Reading mutations in a nanobody against an archaeal TrmB-domain protein

The surface this nanobody covers is mostly helical, bordered by loops and a little strand, and it mixes exposed hydrophobic side chains with polar and charged ones. It belongs to the target, a transcription regulator TrmB N-terminal domain-containing protein from Archaea. All the structures and binding outcomes here come from computation, and none is a measurement.

Target sequence: MVSMEQVENDMARELMVSMDVIKVYMLLIRKGMLNAREIADELKIDISKVNDALSNLLRDGACIEINGRYEALNPRFAVTNMYRMLCLRMNREVKRNERIDGIASILEKVYDDARR

Starting nanobody sequence: QVQLQESGGGLVQAGGSLRLSCTASGRTFSTLAMGWFRQAPGKDREFVAAIDWSGHAADNAGSVKGRFTISRDNAKNTVYLQMNSLKPEDTAVYYCAATSLFVAPRAEFYDYWGQGTQVTVSS

Computed backbone of the complex, before any changes:
């Protein structure tokens, strides 16, 4: 049985992003649209670190901003976009990656469950 | 500059199937992610399905619930939408869309759009 902590660690490793980026993204998929202060309060991390993580998520196409609030894209899209951006930064061809696909599928279930 | 041309629309009975095609020109097709959107009269444009550069697809589970399948044939510069178990509420103009940046279930992420093809589902 794979823990969500393990999935988050795998995601950070596979996408080469900080755990702050993963924690912010995971909060948004669980809680829906939040502003930076709400995220910082919930995660108990510095708002400057939240803003850095949000900047990374926006640049990689993992979330959107509407009037100072942030909404995660469905992991099916977000993980795909993040993986493509990693491949481009590493000058690698974007090919199917079963580990990334597996992570996206697990997180999509979390996302869907939170929206019921 | 990318030009998109849809085809395959028409009139079909409820419960039936239809396959839409969209051919892209003007850029290397493998650099594009593709999407299908639809717009019924008096409603906002709605996300239907998208497919990324590697062929990974997703649909709008809330409205199409796995009844529609998007696929791509890079050799033919074409994206398809296979629509099964059609219902009258699927009646809309269907638009092909393309992006070279991010694939998403939101129209503002797509830079290029086709003219649309009408799909009408009779009861």
């Amino acid at each position: 049985m794979v823990s969500m902590e393990q999935v988050e660690n795998d995601m950070a490793r596979e996408l080469m992003v900080s755990m702050d980026v993963i924690k912010v993204y995971m909060l948004l998929i669980r809680k829906g649209m939040l502003n930076a202060r709400e995220i910082a309060d919930e995660l108990k991390i510095d708002i400057s670190k939240v803003n850095d993580a949000l900047s990374n998520l926006l640049r990689d196409g993992a979330c959107i901003e509407i009037n100072g609030r942030y909404e995660a894209l469905n992991p099916r899209f977000a993980v795909t976009n993040m993986y493509r951006m990693l491949c481009l930064r590493m000058n690698r061809e974007v090919k199917r990656n079963e580990r990334i696909d597996g992570i996206a599928s697990i997180l999509e279930k979390v996302y869907d469950d939170a929206r019921r | 500059q990318v030009q998109l041309q849809e085809s395959g629309g028409g009139l079909v009975q409820a419960g039936g199937s239809l396959r839409l095609s969209c051919t892209a020109s003007g850029r290397t097709f493998s650099t594009l992610a593709m999407g299908w959107f639809r717009q019924a009269p008096g409603k906002d444009r709605e996300f239907v399905a998208a497919i990324d550069w590697s062929g990974h697809a997703a649909d709008n589970a809330g409205s199409v619930k796995g009844r529609f399948t998007i696929s791509r044939d890079n050799a033919k510069n074409t994206v398809y939408l296979q629509m099964n178990s059609l219902k009258p509420e699927d009646t809309a103009v269907y638009y092909c869309a393309a992006t070279s940046l991010f694939v998403a279930p939101r129209a503002e992420f797509y830079d290029y759009w086709g003219q649309g093809t009408q799909v009408t589902v009779s009861s």

Residues are numbered sequentially along each chain, not by an antibody scheme. The nanobody reaches the target through its binding loops CDR2 and CDR3 and a little of its framework. Each design mutates the baseline, the best nanobody so far, and is compared with it.

What does p.Pro105Leu do in CDR3?

Prediction: The design scores far below the baseline. Pro105 rests against the target's Phe77, but with leucine the nanobody cannot be placed reliably, so its new contacts are unknown. Both residues are hydrophobic, which suggests that proline offers something more, perhaps its compact ring or the restraint it puts on the backbone.

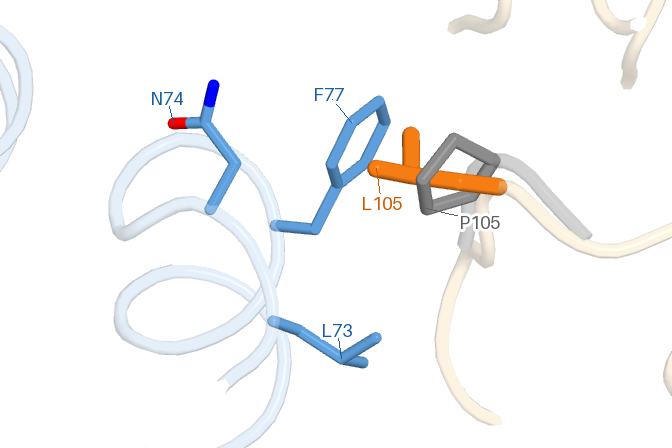
Mutation p.Pro105Leu laid onto the earlier design's pose, with the old side chain gray, the new one orange, and target Leu73, Asn74 and Phe77 blue. In every panel, a dashed line is a polar contact in that particular model; the discussion ignores those that don't recur across predictions.

How does p.Ser54Arg fare in CDR2?

Prediction: Predicted binding is reduced. Ser54 only grazes the target's Lys95 and Arg96. Arginine forms a hydrogen bond to target Thr80 and a salt bridge with target Asp101, while the nanobody's Trp53 gains contact with target Val94. These gains do not explain the decline, though a long, positive side chain may be costly beside a positive loop.

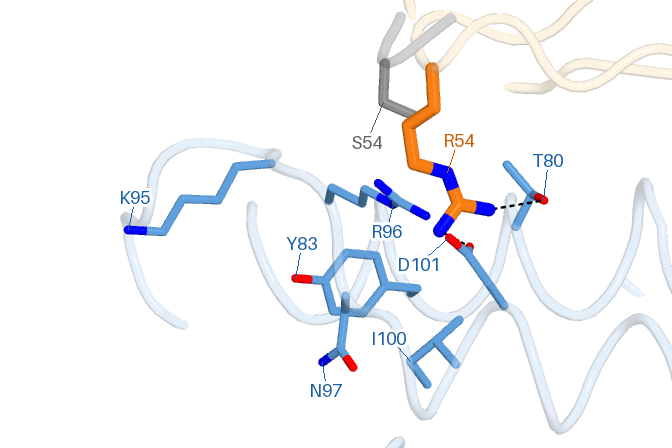
Mutation p.Ser54Arg, shown with target residues including Thr80, Lys95, Arg96 and Asp101.

What follows from p.Ala57Gly + p.Pro105Thr, in CDR2 and CDR3 respectively?

Prediction: Predicted affinity falls steeply. In the baseline, Ala57 brushes target Arg76 and Pro105 meets target Phe77; the mutant has no trustworthy pose. Glycine loosens a backbone, and threonine lacks proline's ring. The blame cannot be divided, although the result fits the earlier hint that Pro105 matters.

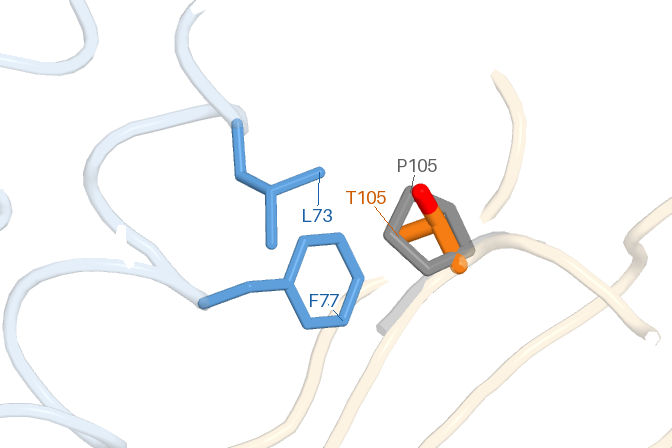
Mutation p.Pro105Thr laid onto the earlier design's pose, beside target Leu73 and Phe77.

Does p.Ser100Arg, in CDR3, make a difference?

Prediction: Predicted binding is essentially unchanged, and the baseline stays. Serine and arginine both make a hydrogen bond to target Arg84 through their backbone. Since that bond does not use the nanobody's side chain, it can plausibly survive a big change in size and charge.

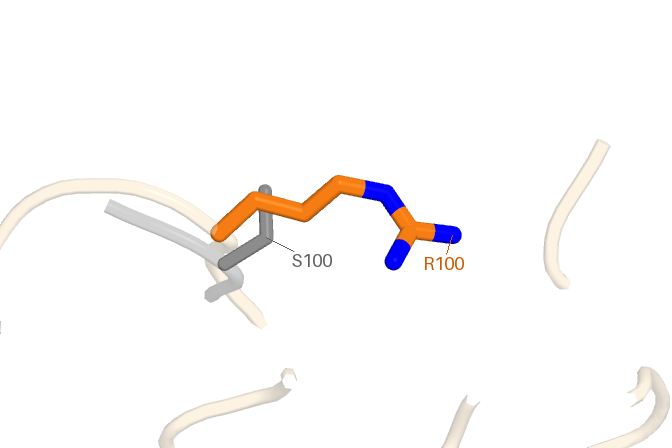
Mutation p.Ser100Arg, with no target residue near enough to be drawn.

Where does p.Trp53Tyr, in CDR2, rank?

Prediction: It ranks lower than the baseline. Trp53 lies against target Arg84, whose flat charged group can pair well with a ring. With tyrosine the pose is too uncertain to interpret. One aromatic residue apparently cannot be counted on to replace another here.

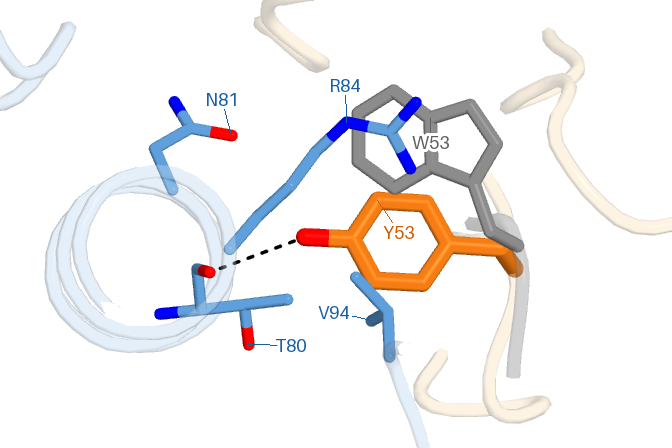
Mutation p.Trp53Tyr, near target Thr80, Asn81, Arg84 and Val94.

What happens with p.Val103Phe in CDR3?

Prediction: Predicted affinity rises, and this design becomes the baseline. Val103 contacts target Phe77 and makes a backbone hydrogen bond to target Asn81. Phenylalanine keeps both and also reaches target Thr80. The larger hydrophobic ring probably covers more of this helix without disturbing the backbone anchor.

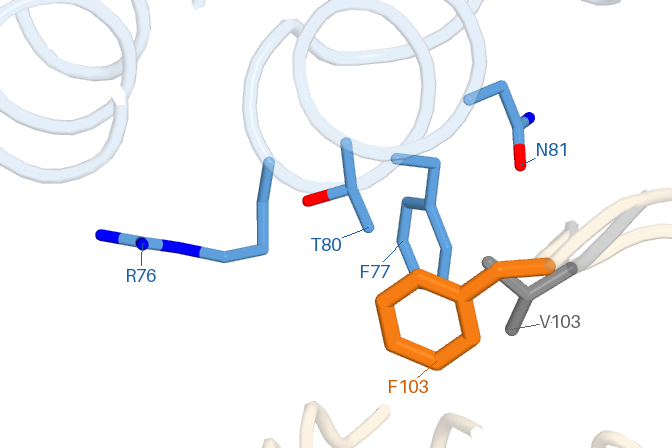
Mutation p.Val103Phe, with target Arg76, Phe77, Thr80 and Asn81.

How does CDR2 respond to p.Trp53His + p.His56Trp?

Prediction: The design scores above the baseline, and both mutations are carried forward. His53 keeps the contact that tryptophan had with target Arg84 and adds a hydrogen bond to it. His56, which in the Phe103 baseline touches and hydrogen-bonds to target Arg96, gives way to a tryptophan that loses the bond but spans target Tyr83 and Arg96.

The neighbours adjust too. The nanobody's Ala57 now meets target Thr80, and its Asp59 meets target Arg76 and Phe77, while Ala58 leaves Phe77. A small polar ring at 53 and a broad one at 56 seem to fit well together, but neither can take the credit alone.

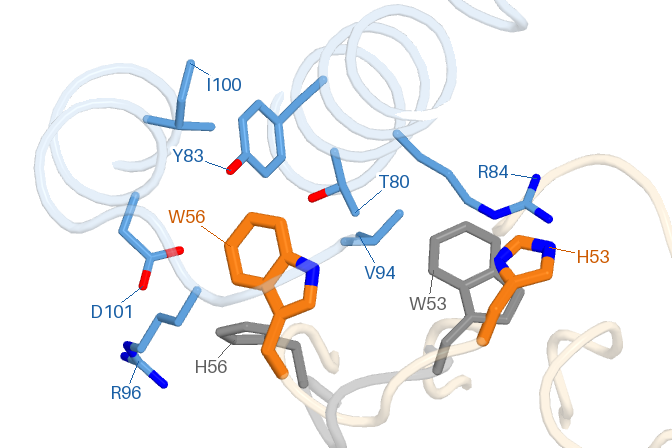
Mutations p.Trp53His + p.His56Trp, with target residues including Tyr83, Arg84 and Arg96.

What is the effect of p.Asp52His in CDR2?

Prediction: Predicted binding is greatly reduced. Histidine touches target Thr80 just as aspartate does, but the nanobody's Ala57 loses its contact with that threonine. So small a difference hardly explains the size of the drop. The ring may crowd the loop, or aspartate's negative charge may be useful near the target's arginines.

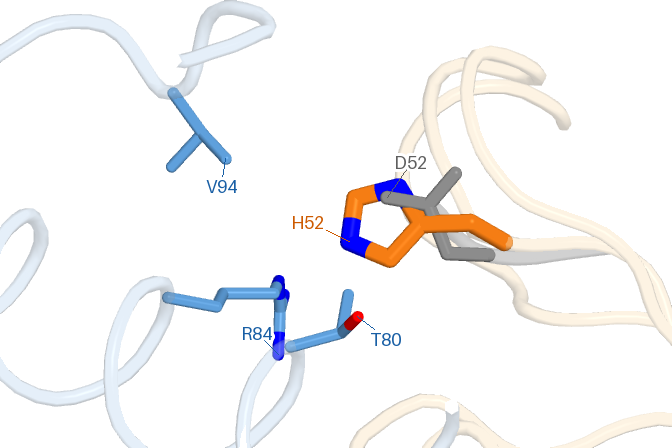
Mutation p.Asp52His, beside target Thr80, Arg84 and Val94.

What does p.His53Arg bring to CDR2?

Prediction: The design ranks far lower. Arginine still lies against target Arg84, but histidine's hydrogen bond is gone and two positive charges now sit close together. Repulsion and the missing bond are likely causes, since a neutral histidine can accept a hydrogen bond from Arg84 and an arginine side chain cannot.

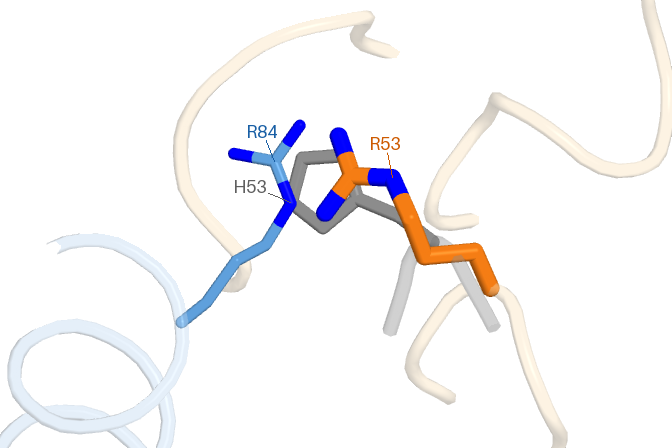
Mutation p.His53Arg, next to target Arg84.

How does p.Trp56Asn, in CDR2, compare with the baseline?

Prediction: It scores below the baseline. Asparagine touches target Arg96 and hydrogen-bonds to it, but gives up tryptophan's contact with target Tyr83. The nanobody's Ala57 and Asp59 lose their contacts with target Thr80, Arg76 and Phe77, and its Ala58 returns to Phe77. This resembles the arrangement with His56, suggesting that the broad tryptophan ring helps seat the loop and is worth more than a hydrogen bond to Arg96.

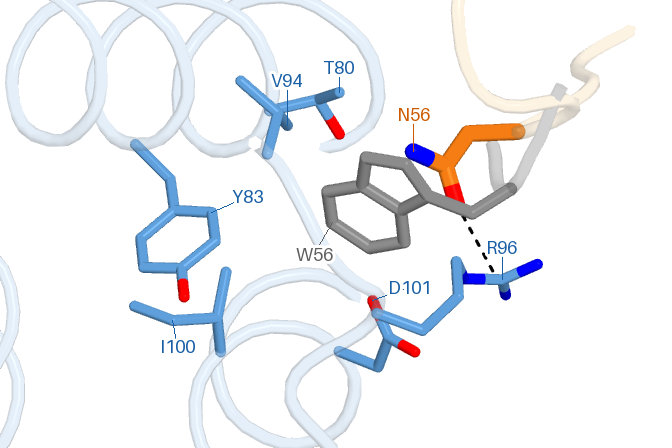
Mutation p.Trp56Asn, among target residues including Thr80, Tyr83 and Arg96.

What comes of p.Ala104Pro in CDR3?

Prediction: Predicted affinity falls a long way. Ala104 only skims target Phe77, and proline makes similarly faint contact with target Gly61, Phe77 and Asn81. The pose moves, however: framework Phe47 loses target Phe77, and the nanobody's Phe102 loses target Gly61. Its Asp59 also draws away from the similarly charged target Glu108, evidently without making up the loss. A rigid proline right before Pro105 may force the loop into a less suitable shape.

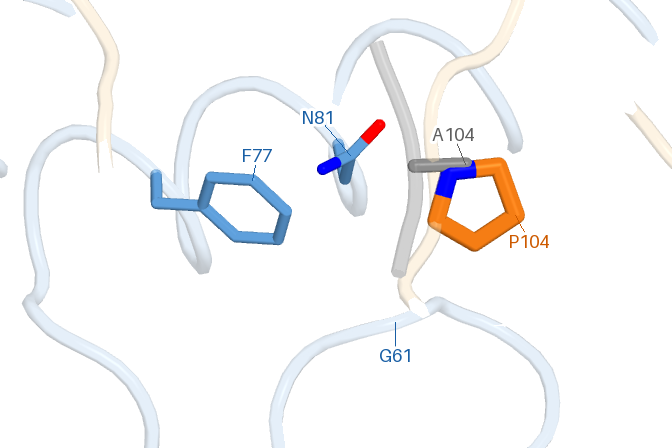
Mutation p.Ala104Pro, with the old binder laid onto the new pose near target Gly61, Phe77 and Asn81.

Where does p.Ala50Ile, at the start of CDR2, leave the design?

Prediction: It scores well below the baseline, a large drop. Isoleucine makes firm contact with target Phe77, which alanine scarcely reaches. The nanobody's Trp56 gains target Lys95, and its Asp59 trades proximity to target Glu108 for a salt bridge with target Arg76. Yet Phe47 loses target Phe77, and Ala57 loses target Thr80. The branched side chain may act as a wedge, making its own contact while displacing others.

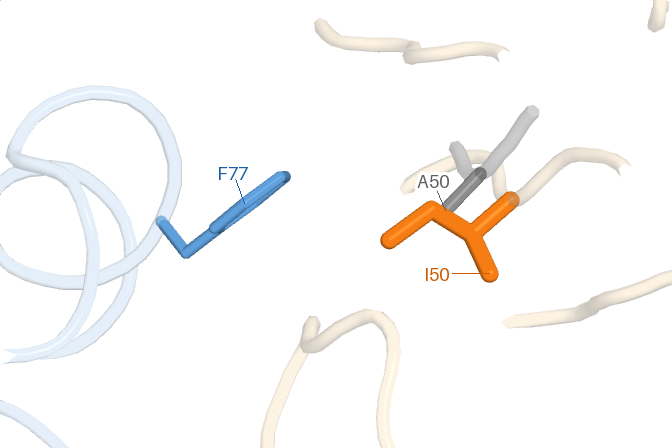
Mutation p.Ala50Ile, beside target Phe77.

What does p.Arg106Ser change in CDR3?

Prediction: Predicted binding is reduced. Arg106 lies against Ile64 on a target strand, whereas serine makes no lasting contact with the target. Arginine has a long hydrocarbon stem beneath its charge, and serine is probably too short to cover this hydrophobic spot.

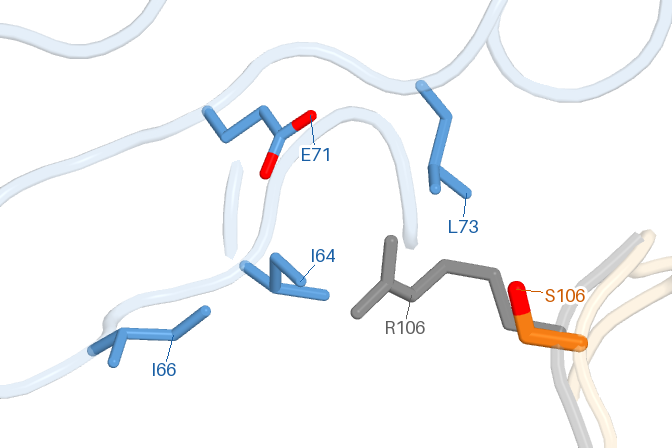
Mutation p.Arg106Ser, with target Ile64, Ile66, Glu71 and Leu73.

How does p.Ser54Thr + p.Phe103Tyr fare, spanning CDR2 and CDR3?

Prediction: The pair ranks lower than the baseline. Thr54 reaches target Val94, where serine has no consistent contact. Tyr103 keeps target Phe77, Thr80 and the backbone bond to Asn81, but loses the contact Phe103 makes with Arg76 in this baseline. The nanobody's Arg106 also gains a salt bridge with target Glu71. Tyrosine's hydroxyl may be awkward in a close hydrophobic fit, but either mutation could be responsible.

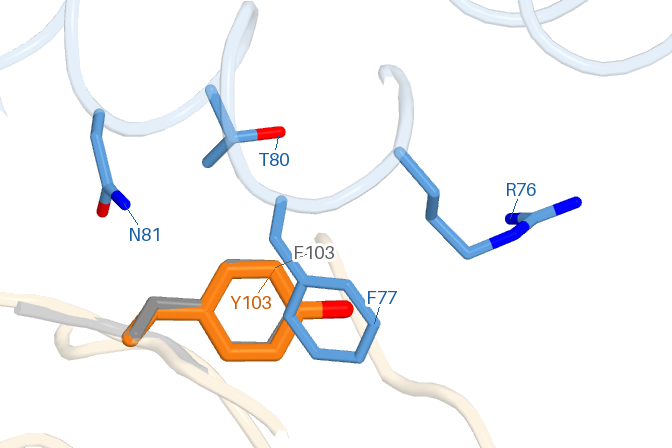
Mutation p.Phe103Tyr, with target Arg76, Phe77, Thr80 and Asn81.

What happens with p.His53Asp in CDR2?

Prediction: Predicted affinity falls sharply. Aspartate forms a salt bridge with target Arg84, in place of histidine's hydrogen bond and close packing. With both aspartate and arginine faring poorly here, charge complementarity cannot be the whole story. The site seems to favor a compact ring that can both lie against Arg84 and bond to it.

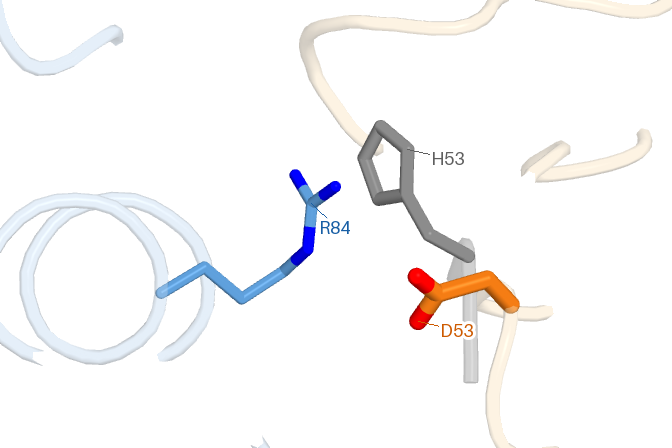
Mutation p.His53Asp, next to target Arg84.

What does p.Ala57Ser do in CDR2?

Prediction: Predicted binding is improved, and the design becomes the baseline. Serine retains alanine's contact with target Thr80 and adds a hydrogen bond to it. The hydroxyl probably helps because it finds a polar partner while adding very little bulk.

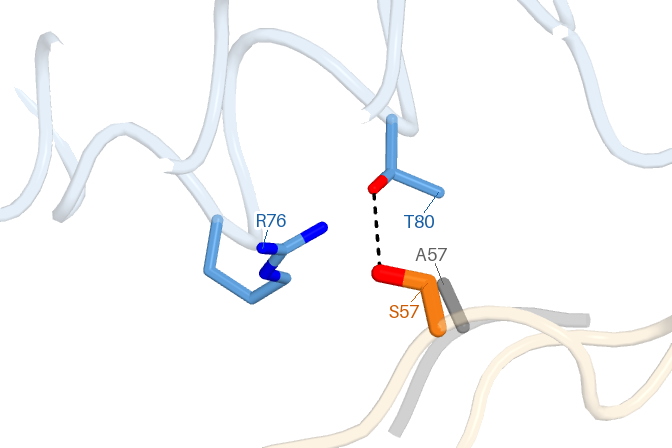
Mutation p.Ala57Ser, beside target Arg76 and Thr80.

That design is the best overall. It carries p.Trp53His + p.His56Trp + p.Ala57Ser + p.Val103Phe, ranks far higher than the starting nanobody in predicted binding, and has a confidently modelled interface.

Final nanobody sequence: QVQLQESGGGLVQAGGSLRLSCTASGRTFSTLAMGWFRQAPGKDREFVAAIDHSGWSADNAGSVKGRFTISRDNAKNTVYLQMNSLKPEDTAVYYCAATSLFFAPRAEFYDYWGQGTQVTVSS

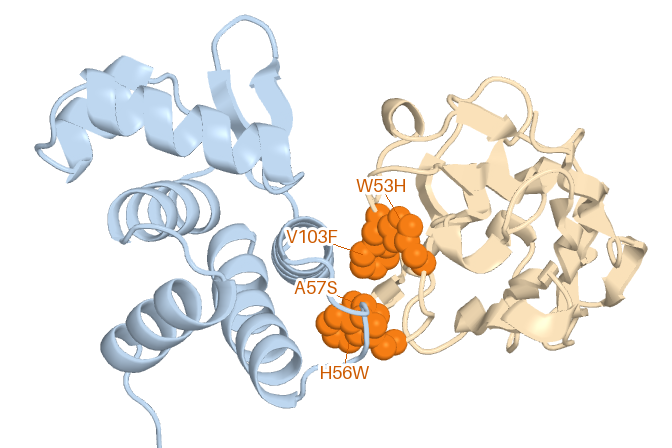
The whole final complex, with the target pale blue, the nanobody pale orange, and the side chains that differ from the start as orange spheres.

What, then, does this target want from a binder? The predictions favor close coverage of the helix running from its Arg76 to Met85. Around target Phe77, that means the nanobody's Phe47, Phe103 and Pro105, joined by Asp59, with alanines kept at 50 and 104. The nanobody's Phe102, never mutated here, covers target Asp60, Gly61, Asn81 and Met85, while the long Arg106 and aromatic Phe109 cover target Ile64. Backbone hydrogen bonds tie Phe103 to target Asn81 and, in the final design, Leu101 to target Arg84.

In CDR2, the predictions favor Asp52 and a small hydroxyl-bearing residue at 57 against target Thr80, and histidine at 53 against target Arg84. At 56 they favor a broad tryptophan, which ends up spanning target Thr80, Tyr83, Arg96 and Asp101. They count against replacing Pro105, shortening Arg106, adding bulk at 50 or 52, placing proline at 104, putting either charge at 53, or putting arginine at 54. Salt bridges appear in several designs that rank lower, so the predictions favor a new polar contact chiefly when the packing around it stays intact.